The surface covered by the binder comprised two helical stretches and their adjoining loops on a GYD domain-containing protein from Alphaproteobacteria. The binder was a 63-residue minibinder, and in each round a variant carrying one new mutation was compared with the incumbent, the best design up to that point. All structures and effects on binding came from computation rather than measurement.

Target sequence: MHKYVVLGKTSKEFSSSMVSKPQNRKEIVAPFVESLGGNLLEMLYLNHPEISAVAILEGPNDEAVASMTGIIKASGMFDDLNWYRAFDSGELKQIYEVASTKMTEYVSARSFVEND

Starting binder sequence: SINRENLIKKVVIKPADDGGYIVEPITHKGAIFDFPWDTLQQAQELKALVEKGKKIADRAANN

A model of the two together, with the target as the first chain:
């Protein structure tokens, strides 16, 4: 399972619906995310003009998360909805451990030109 | 790991009380969530997207 961050702009329809019938969106969305193979970890709402919703979730692959967000976007509750593969601090350390062991193998564009 | 009981089994379209249409994914544990639409065509388009999502999730669960 991989971690993802989803950033969205809630629509006018979202706000109108929430005023009309207040609901806990995490409790409603979590079974849907699970139904497509994911796990919803957190849902947050921001007072920001372009990014008013942030979700943190796990998914088995990019295609599954793209499918979840595409279906949610098609439902009309978001004006914009984008997903990003994410790495926690431990995963990021492991990525840089690999890079550190490979750094002497890198040939920069400058080094390549100078080695005629 | 993916819990197979939470996965979508089928997707149905049913009439809404207000004359619209509801797209309802049904998991192996039952119905979970409704997507309301004004027209049958909109409901059919969403159903197709959910069915594509179902195939992706089923494939991931088998691997």
């Amino acid at each position: 399972m991989h971690k993802y961050v989803v950033l969205g702009k809630t629509s006018k329809e979202f706000s109108s619906s929430m005023v009309s019938k207040p609901q806990n969106r995490k409790e409603i969305v979590a079974p849907f995310v699970e139904s497509l193979g994911g796990n919803l970890l957190e849902m947050l709402y921001l007072n920001h003009p372009e990014i008013s919703a942030v979700a943190i979730l796990e998914g088995p692959n990019d295609e599954a998360v793209a499918s979840m967000t595409g279906i949610i976007k098609a439902s009309g509750m978001f004006d914009d909805l984008n997903w990003y593969r994410a790495f926690d601090s431990g995963e990021l350390k492991q990525i840089y451990e690999v890079a550190s062991t490979k750094m002497t193998e890198y040939v920069s564009a400058r080094s390549f030109v100078e080695n005629d | 790991s993916i819990n197979r009981e939470n996965l979508i089994k089928k997707v149905v379209i049913k009439p809404a009380d207000d004359g619209g249409y509801i797209v309802e994914p049904i998991t192996h544990k039952g119905a979970i969530f409704d997507f309301p639409w004004d027209t049958l065509q909109q409901a059919q388009e969403l159903k197709a997207l959910v069915e594509k999502g179902k195939k992706i999730a089923d494939r991931a669960a088998n691997n």

In round 1, L46F was set against the starting design, and predicted binding favored the variant by a wide margin. Leu46, in the binder's helix, had rested against target Ile71 alone, whereas Phe46 also reached Ala74 and Ser75. The broader aromatic ring probably covered this largely nonpolar patch more completely. Elsewhere, binder Arg59 gained a salt bridge to target Glu63, and binder Val50 lost contact with target Ile71. The variant became the incumbent.

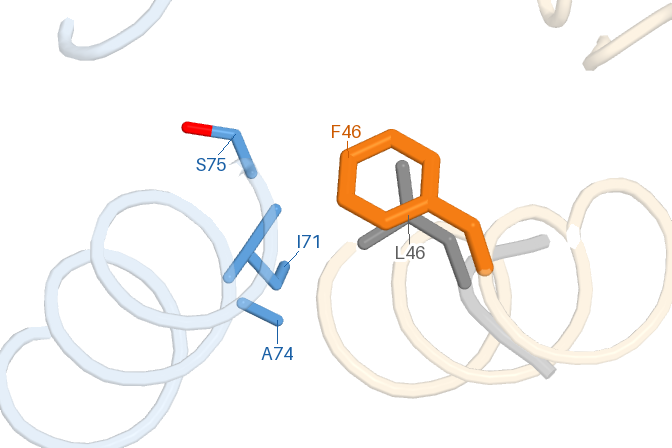
The L46F site, with the old side chain in gray, the new one in orange, and target Ile71, Ala74 and Ser75 in blue. In every panel, a dashed line is a polar contact in that particular model; the discussion ignores those that don't recur across predictions.

D38K, in round 2, appeared to be of little consequence for predicted binding. Neither aspartate nor lysine at this binder loop position held a lasting contact with the target, so the reversed charge presumably had no partner to attract or repel. The incumbent was retained.

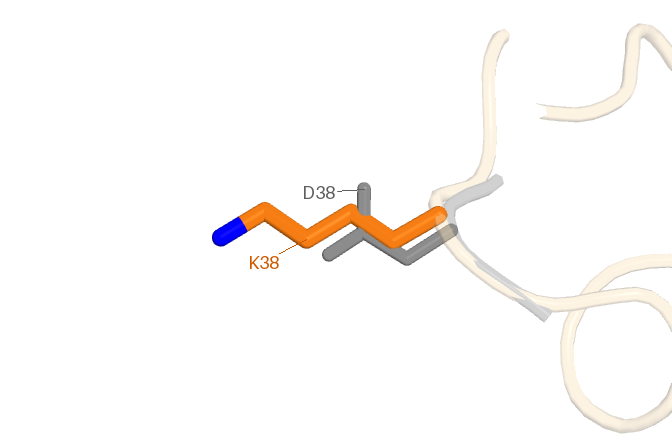
The D38K site, with no target residue near enough to be drawn.

The predicted affinity conferred by A31I in round 3 exceeded that of the incumbent. Ala31, in a binder loop, had made no stable target contact, and Ile31 only grazed target Pro31. The larger change lay next to it: binder Ile32 gave up target Pro31 and Phe32, while binder Phe33 left target Ile28 and settled against Pro31, Phe32 and Ser35. The benefit may therefore have been indirect, arising from a reseated aromatic ring. L46F+A31I was carried forward.

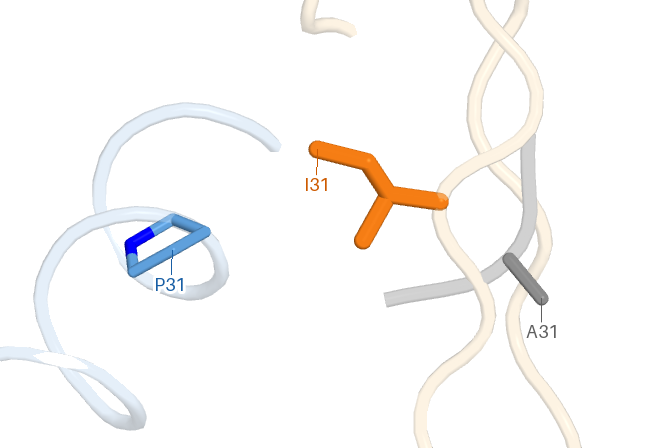
The A31I site beside target Pro31.

In round 4, N6Y was compared with the incumbent, which held a large advantage in modelled binding. Asn6, in a binder loop, had lain against target Glu34, but Tyr6 merely brushed Glu34 and Ser35. Binder Val50 regained target Ile71. The long phenolic side chain may have fitted poorly where a compact polar one had sat, although the contact changes were modest for so large a penalty. The mutation was discarded.

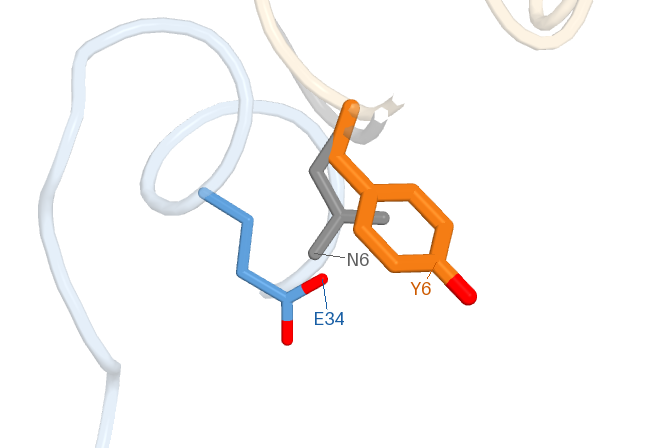
The N6Y site beside target Glu34.

F33L, in round 5, amounted to a severe loss for predicted binding. Phe33, on the binder's third strand, had spanned target Pro31, Phe32 and Ser35. Leu33 instead met target Ile28 and Phe32, and binder Ile32 returned to target Pro31 and Phe32. This resembled the arrangement before A31I and suggested that a hydrophobic side chain without a flat ring could not hold the newer one. Phe33 was kept.

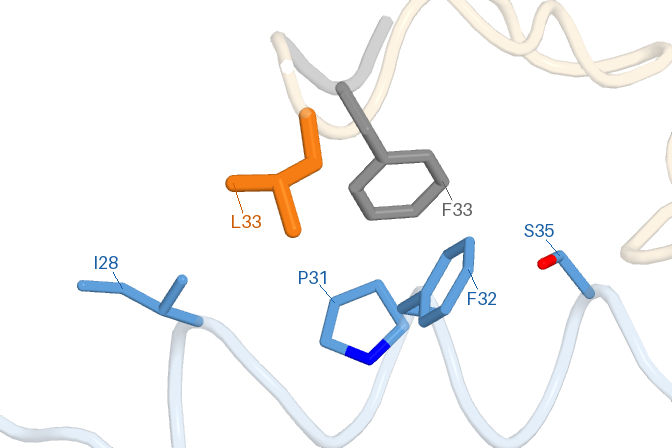
The F33L site with target Ile28, Pro31, Phe32 and Ser35.

The computed affinity of I8A in round 6 trailed far behind that of the incumbent. Ile8, in a binder loop, had formed a backbone-to-backbone hydrogen bond with target Ser35 and nestled against Ser35 and Leu36. The alanine variant could not be placed reliably on the target, so its contacts were unknown. Because alanine has the same backbone groups, the missing nonpolar bulk was the likelier cause. The incumbent stood.

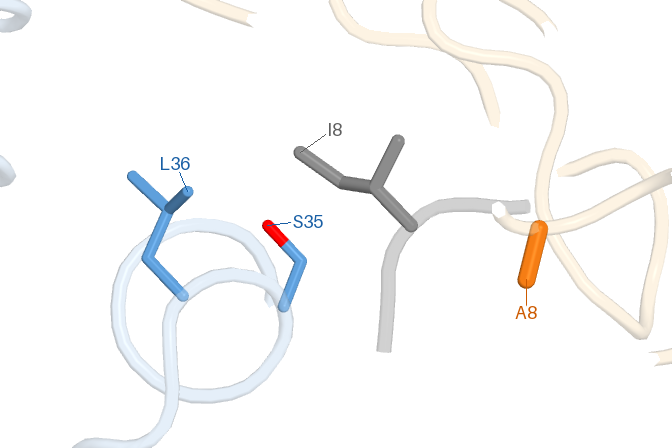
The I8A variant laid onto the incumbent's pose, with target Ser35 and Leu36.

Round 7 set E51L against the incumbent, and predicted binding was essentially tied. Although position 51 belonged to the same binder helix as Phe46, neither glutamate nor leucine there engaged the target consistently. Added hydrophobicity apparently offered nothing without a target surface to bury it against, and the mutation was not adopted.

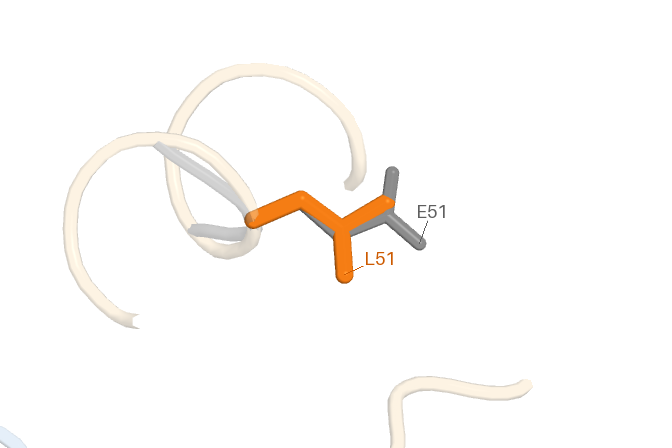
The E51L site, with no target residue close enough to show.

N6H, in round 8, was judged neutral for modelled binding. Where binder Asn6 had leaned on target Glu34, His6 formed a hydrogen bond to it. Such a bond may yield little net energy when both partners could otherwise bond to water. Taken with N6Y, the result suggested that this loop position accepted a small polar ring but not the larger tyrosine. Asn6 remained in place.

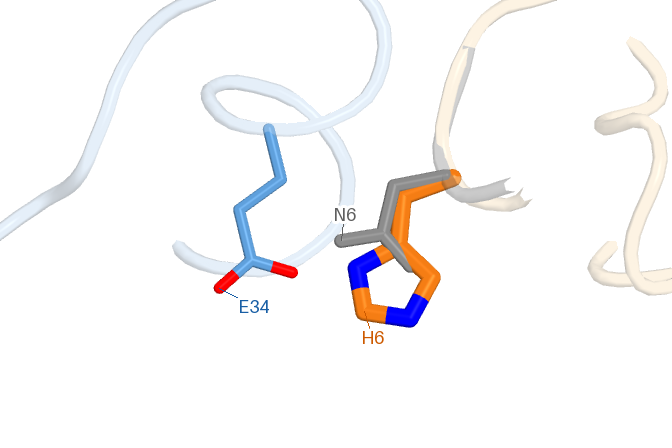
The N6H site beside target Glu34.

The affinity expected from I56W in round 9 fell below that of the incumbent. Ile56, in the binder's helix, had contacted target Glu63 and Ala64, of which Trp56 kept only Glu63. The salt bridge from binder Arg59 to target Glu63 also disappeared. Binder Trp37 and Val50 picked up target Ala74 and Ile71, respectively, but this seemingly did not offset the local disturbance caused by the indole. The variant was set aside.

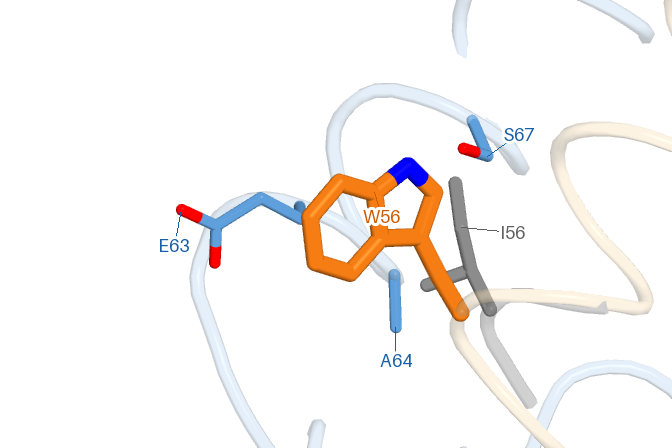
The I56W site with target Glu63, Ala64 and Ser67.

Between W37Q and the incumbent, in round 10, neither had a clear advantage in predicted binding. Trp37, on the binder's third strand, had touched target Ser75, whereas Gln37 found no persistent partner, and binder Val50 regained target Ile71. The tryptophan contact thus seemed either minor or readily compensated, despite the size of the side chain. The incumbent was unchanged.

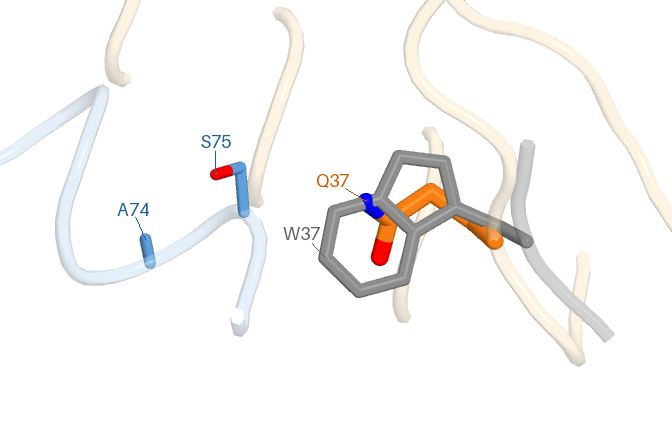
The W37Q site with target Ala74 and Ser75.

I8R, in round 11, represented a large loss for computed binding. As with alanine, no dependable bound arrangement emerged to compare with the hold of binder Ile8 on target Ser35 and Leu36. Arginine is large, but it is also flexible and charged, so the two substitutions together implied a need for specifically nonpolar bulk, perhaps to steady the backbone hydrogen bond. Ile8 was retained.

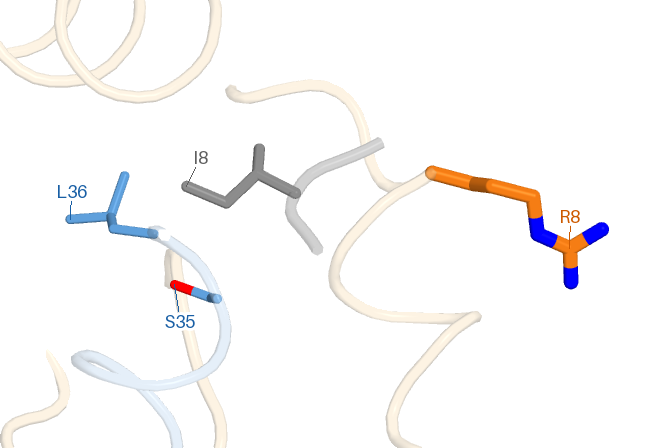
The I8R variant laid onto the incumbent's pose, with target Ser35 and Leu36.

The predicted affinity of E5K in round 12 roughly equalled that of the incumbent. This binder loop position adjoined Asn6, yet neither Glu5 nor Lys5 maintained contact with the target. As at binder position 38, a charge reversal without a direct partner appeared to matter little, and it was not carried forward.

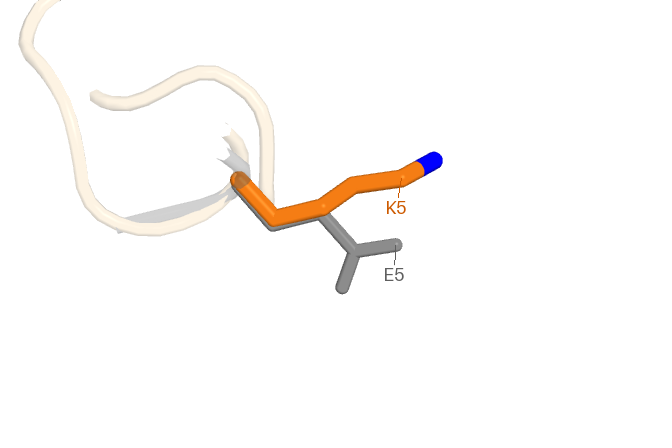
The E5K site, with no target residue within drawing range.

In round 13, W37F and the incumbent came out about level in modelled binding. Binder Phe37 only skimmed target Ala74, in place of the contact between Trp37 and target Ser75. With both a polar amide and a smaller aromatic ring tolerated, this strand position probably bore little of the interface. Trp37 stayed.

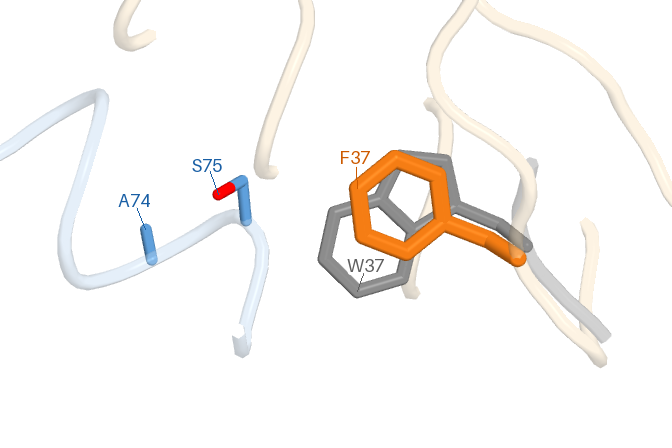
The W37F site with target Ala74 and Ser75.

I56M, in round 14, registered as a loss for predicted binding. Binder Met56 preserved the contacts of Ile56 with target Glu63 and Ala64, but binder Arg59 again lost its salt bridge to Glu63. Reaching the same residues was thus not sufficient, and the stiffer, β-branched isoleucine may have supported a local geometry that allowed the neighboring charges to pair. The mutation was dropped.

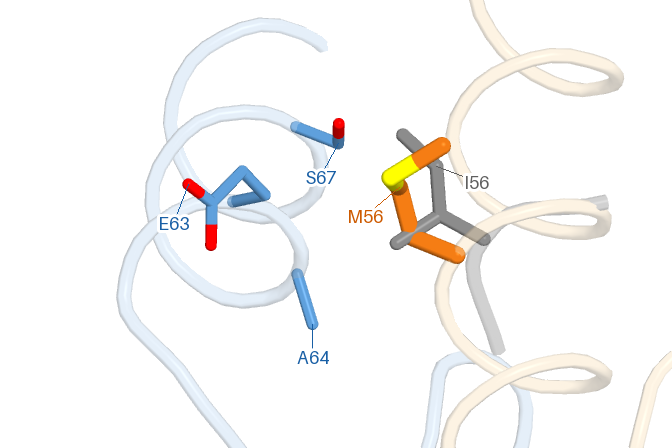
The I56M site with target Glu63, Ala64 and Ser67.

The modelled affinity conferred by I56H in round 15 trailed that of the incumbent. Binder His56 kept target Glu63 but not Ala64, and binder Phe46 lost target Ser75, while binder Val50 recovered target Ile71. The salt bridge between binder Arg59 and target Glu63 was absent once more. Its loss with tryptophan, methionine and histidine alike made it a plausible common cause, although no variant tested Arg59 directly. Ile56 was kept.

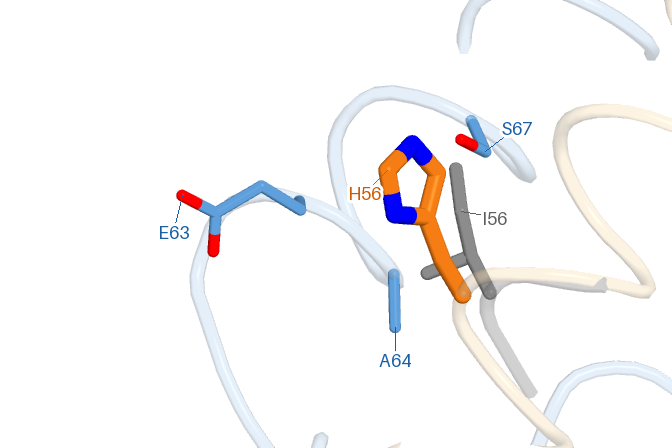
The I56H site with target Glu63, Ala64 and Ser67.

P25A, in round 16, made no appreciable difference to computed binding. Pro25, on the binder's second strand, had made only glancing contact with target Phe32, and Ala25 made none that persisted. Binder Leu49 also parted from target Ile71. Neither contact therefore seemed essential, and the incumbent remained.

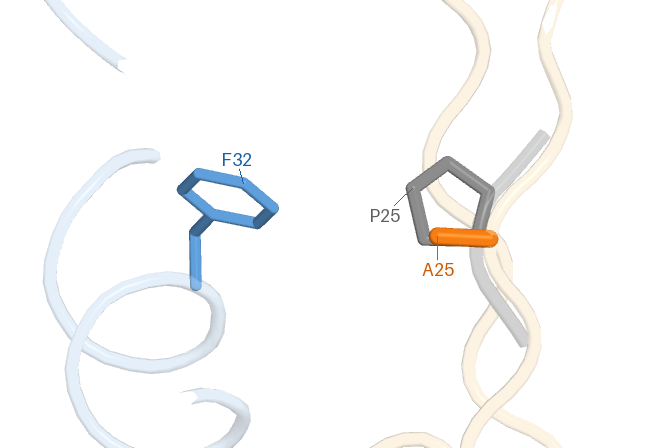
The P25A site beside target Phe32.

The affinity predicted for F33V in round 17 was lower than that of the incumbent. Of the target residues covered by binder Phe33, Val33 retained Phe32 and relinquished Pro31 and Ser35. Binder Ile32 moved back onto target Pro31 and Phe32, and binder Leu49 lost target Ile71. Valine was probably too short to cover the face of the target helix as the ring had, and it was not adopted.

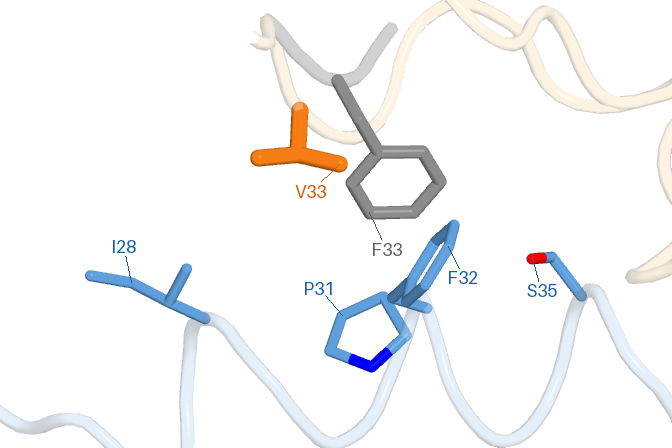
The F33V site with target Ile28, Pro31, Phe32 and Ser35.

In round 18, G53T was weighed against the incumbent, and predicted binding strongly favored the incumbent. Gly53, in the binder's helix, had lain just within reach of target Leu36, Ser67 and Ile71. Thr53 pressed on these same residues, and binder Trp37 and Val50 gained target Ala74 and Ile71, respectively. The added contacts did not themselves explain the penalty. One interpretation was that glycine let the helices approach closely, whereas a branched side chain crowded the gap and buried a hydroxyl group. Gly53 was retained.

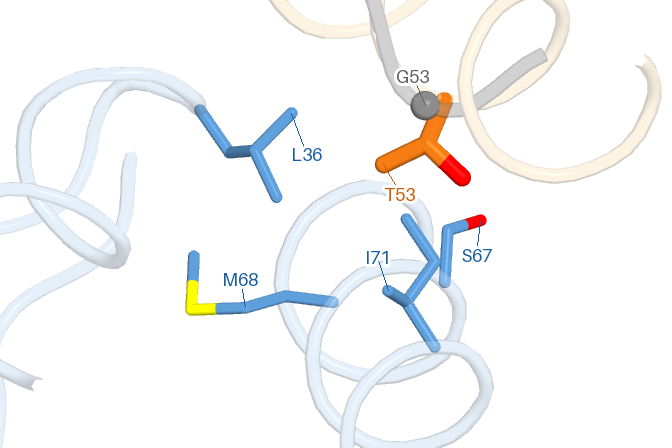
The G53T site with target Leu36, Ser67, Met68 and Ile71.

F33I, in round 19, counted as a loss for modelled binding. Like valine, binder Ile33 held target Phe32 without Pro31 or Ser35, while binder Ile32 returned to target Pro31 and Phe32 and binder Leu49 left target Ile71. Every aliphatic replacement had thus fallen short of phenylalanine, consistent with a requirement for the ring, although the contacts did not reveal why leucine fared worst. The incumbent stood.

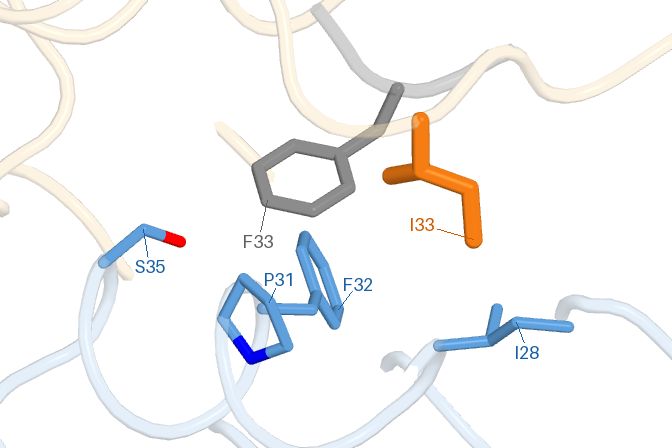
The F33I site with target Ile28, Pro31, Phe32 and Ser35.

The best design overall was L46F+A31I, which ranked far above the starting binder in predicted binding and had a confidently modelled interface.

Final binder sequence: SINRENLIKKVVIKPADDGGYIVEPITHKGIIFDFPWDTLQQAQEFKALVEKGKKIADRAANN

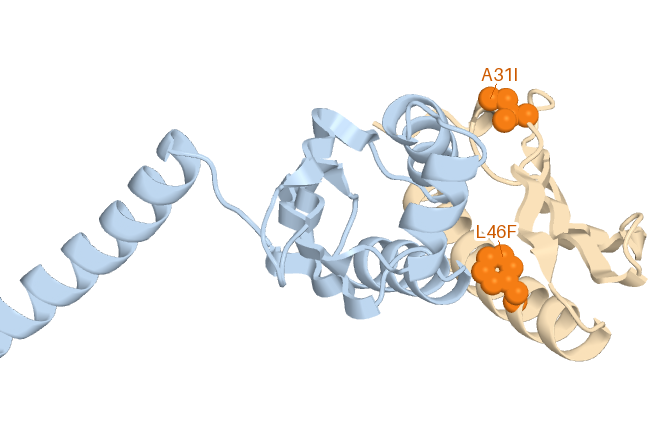
The final complex, with the target in pale blue, the binder in pale orange, and the side chains changed by L46F+A31I as orange spheres.

Taken together, the predictions favored a binder that laid an aromatic ring on each of the two target helices: Phe46 against target Ile71, Ala74 and Ser75, and Phe33 against target Pro31, Phe32 and Ser35, the latter apparently helped into place by binder Ile31. They also favored nonpolar bulk at binder Ile8, alongside its backbone hydrogen bond to target Ser35, and isoleucine at binder position 56, alongside the salt bridge from binder Arg59 to target Glu63. Glycine was preferred to threonine at binder position 53, and either asparagine or histidine suited position 6, opposite target Glu34. Binder Ile2, Phe35, Leu49, Ala57 and Ala60 completed the interface but were not varied.

The predictions weighed against aliphatic side chains at binder position 33, a small or charged residue at 8, tyrosine at 6, added bulk at 53, and replacements at 56 that displaced the neighboring salt bridge. They were indifferent to the changes tried at binder positions 5, 25, 37, 38 and 51, which met the target marginally or not at all. Overall, predicted binding to this surface depended more on matching side-chain shape to each site than on adding size, hydrophobicity or contacts.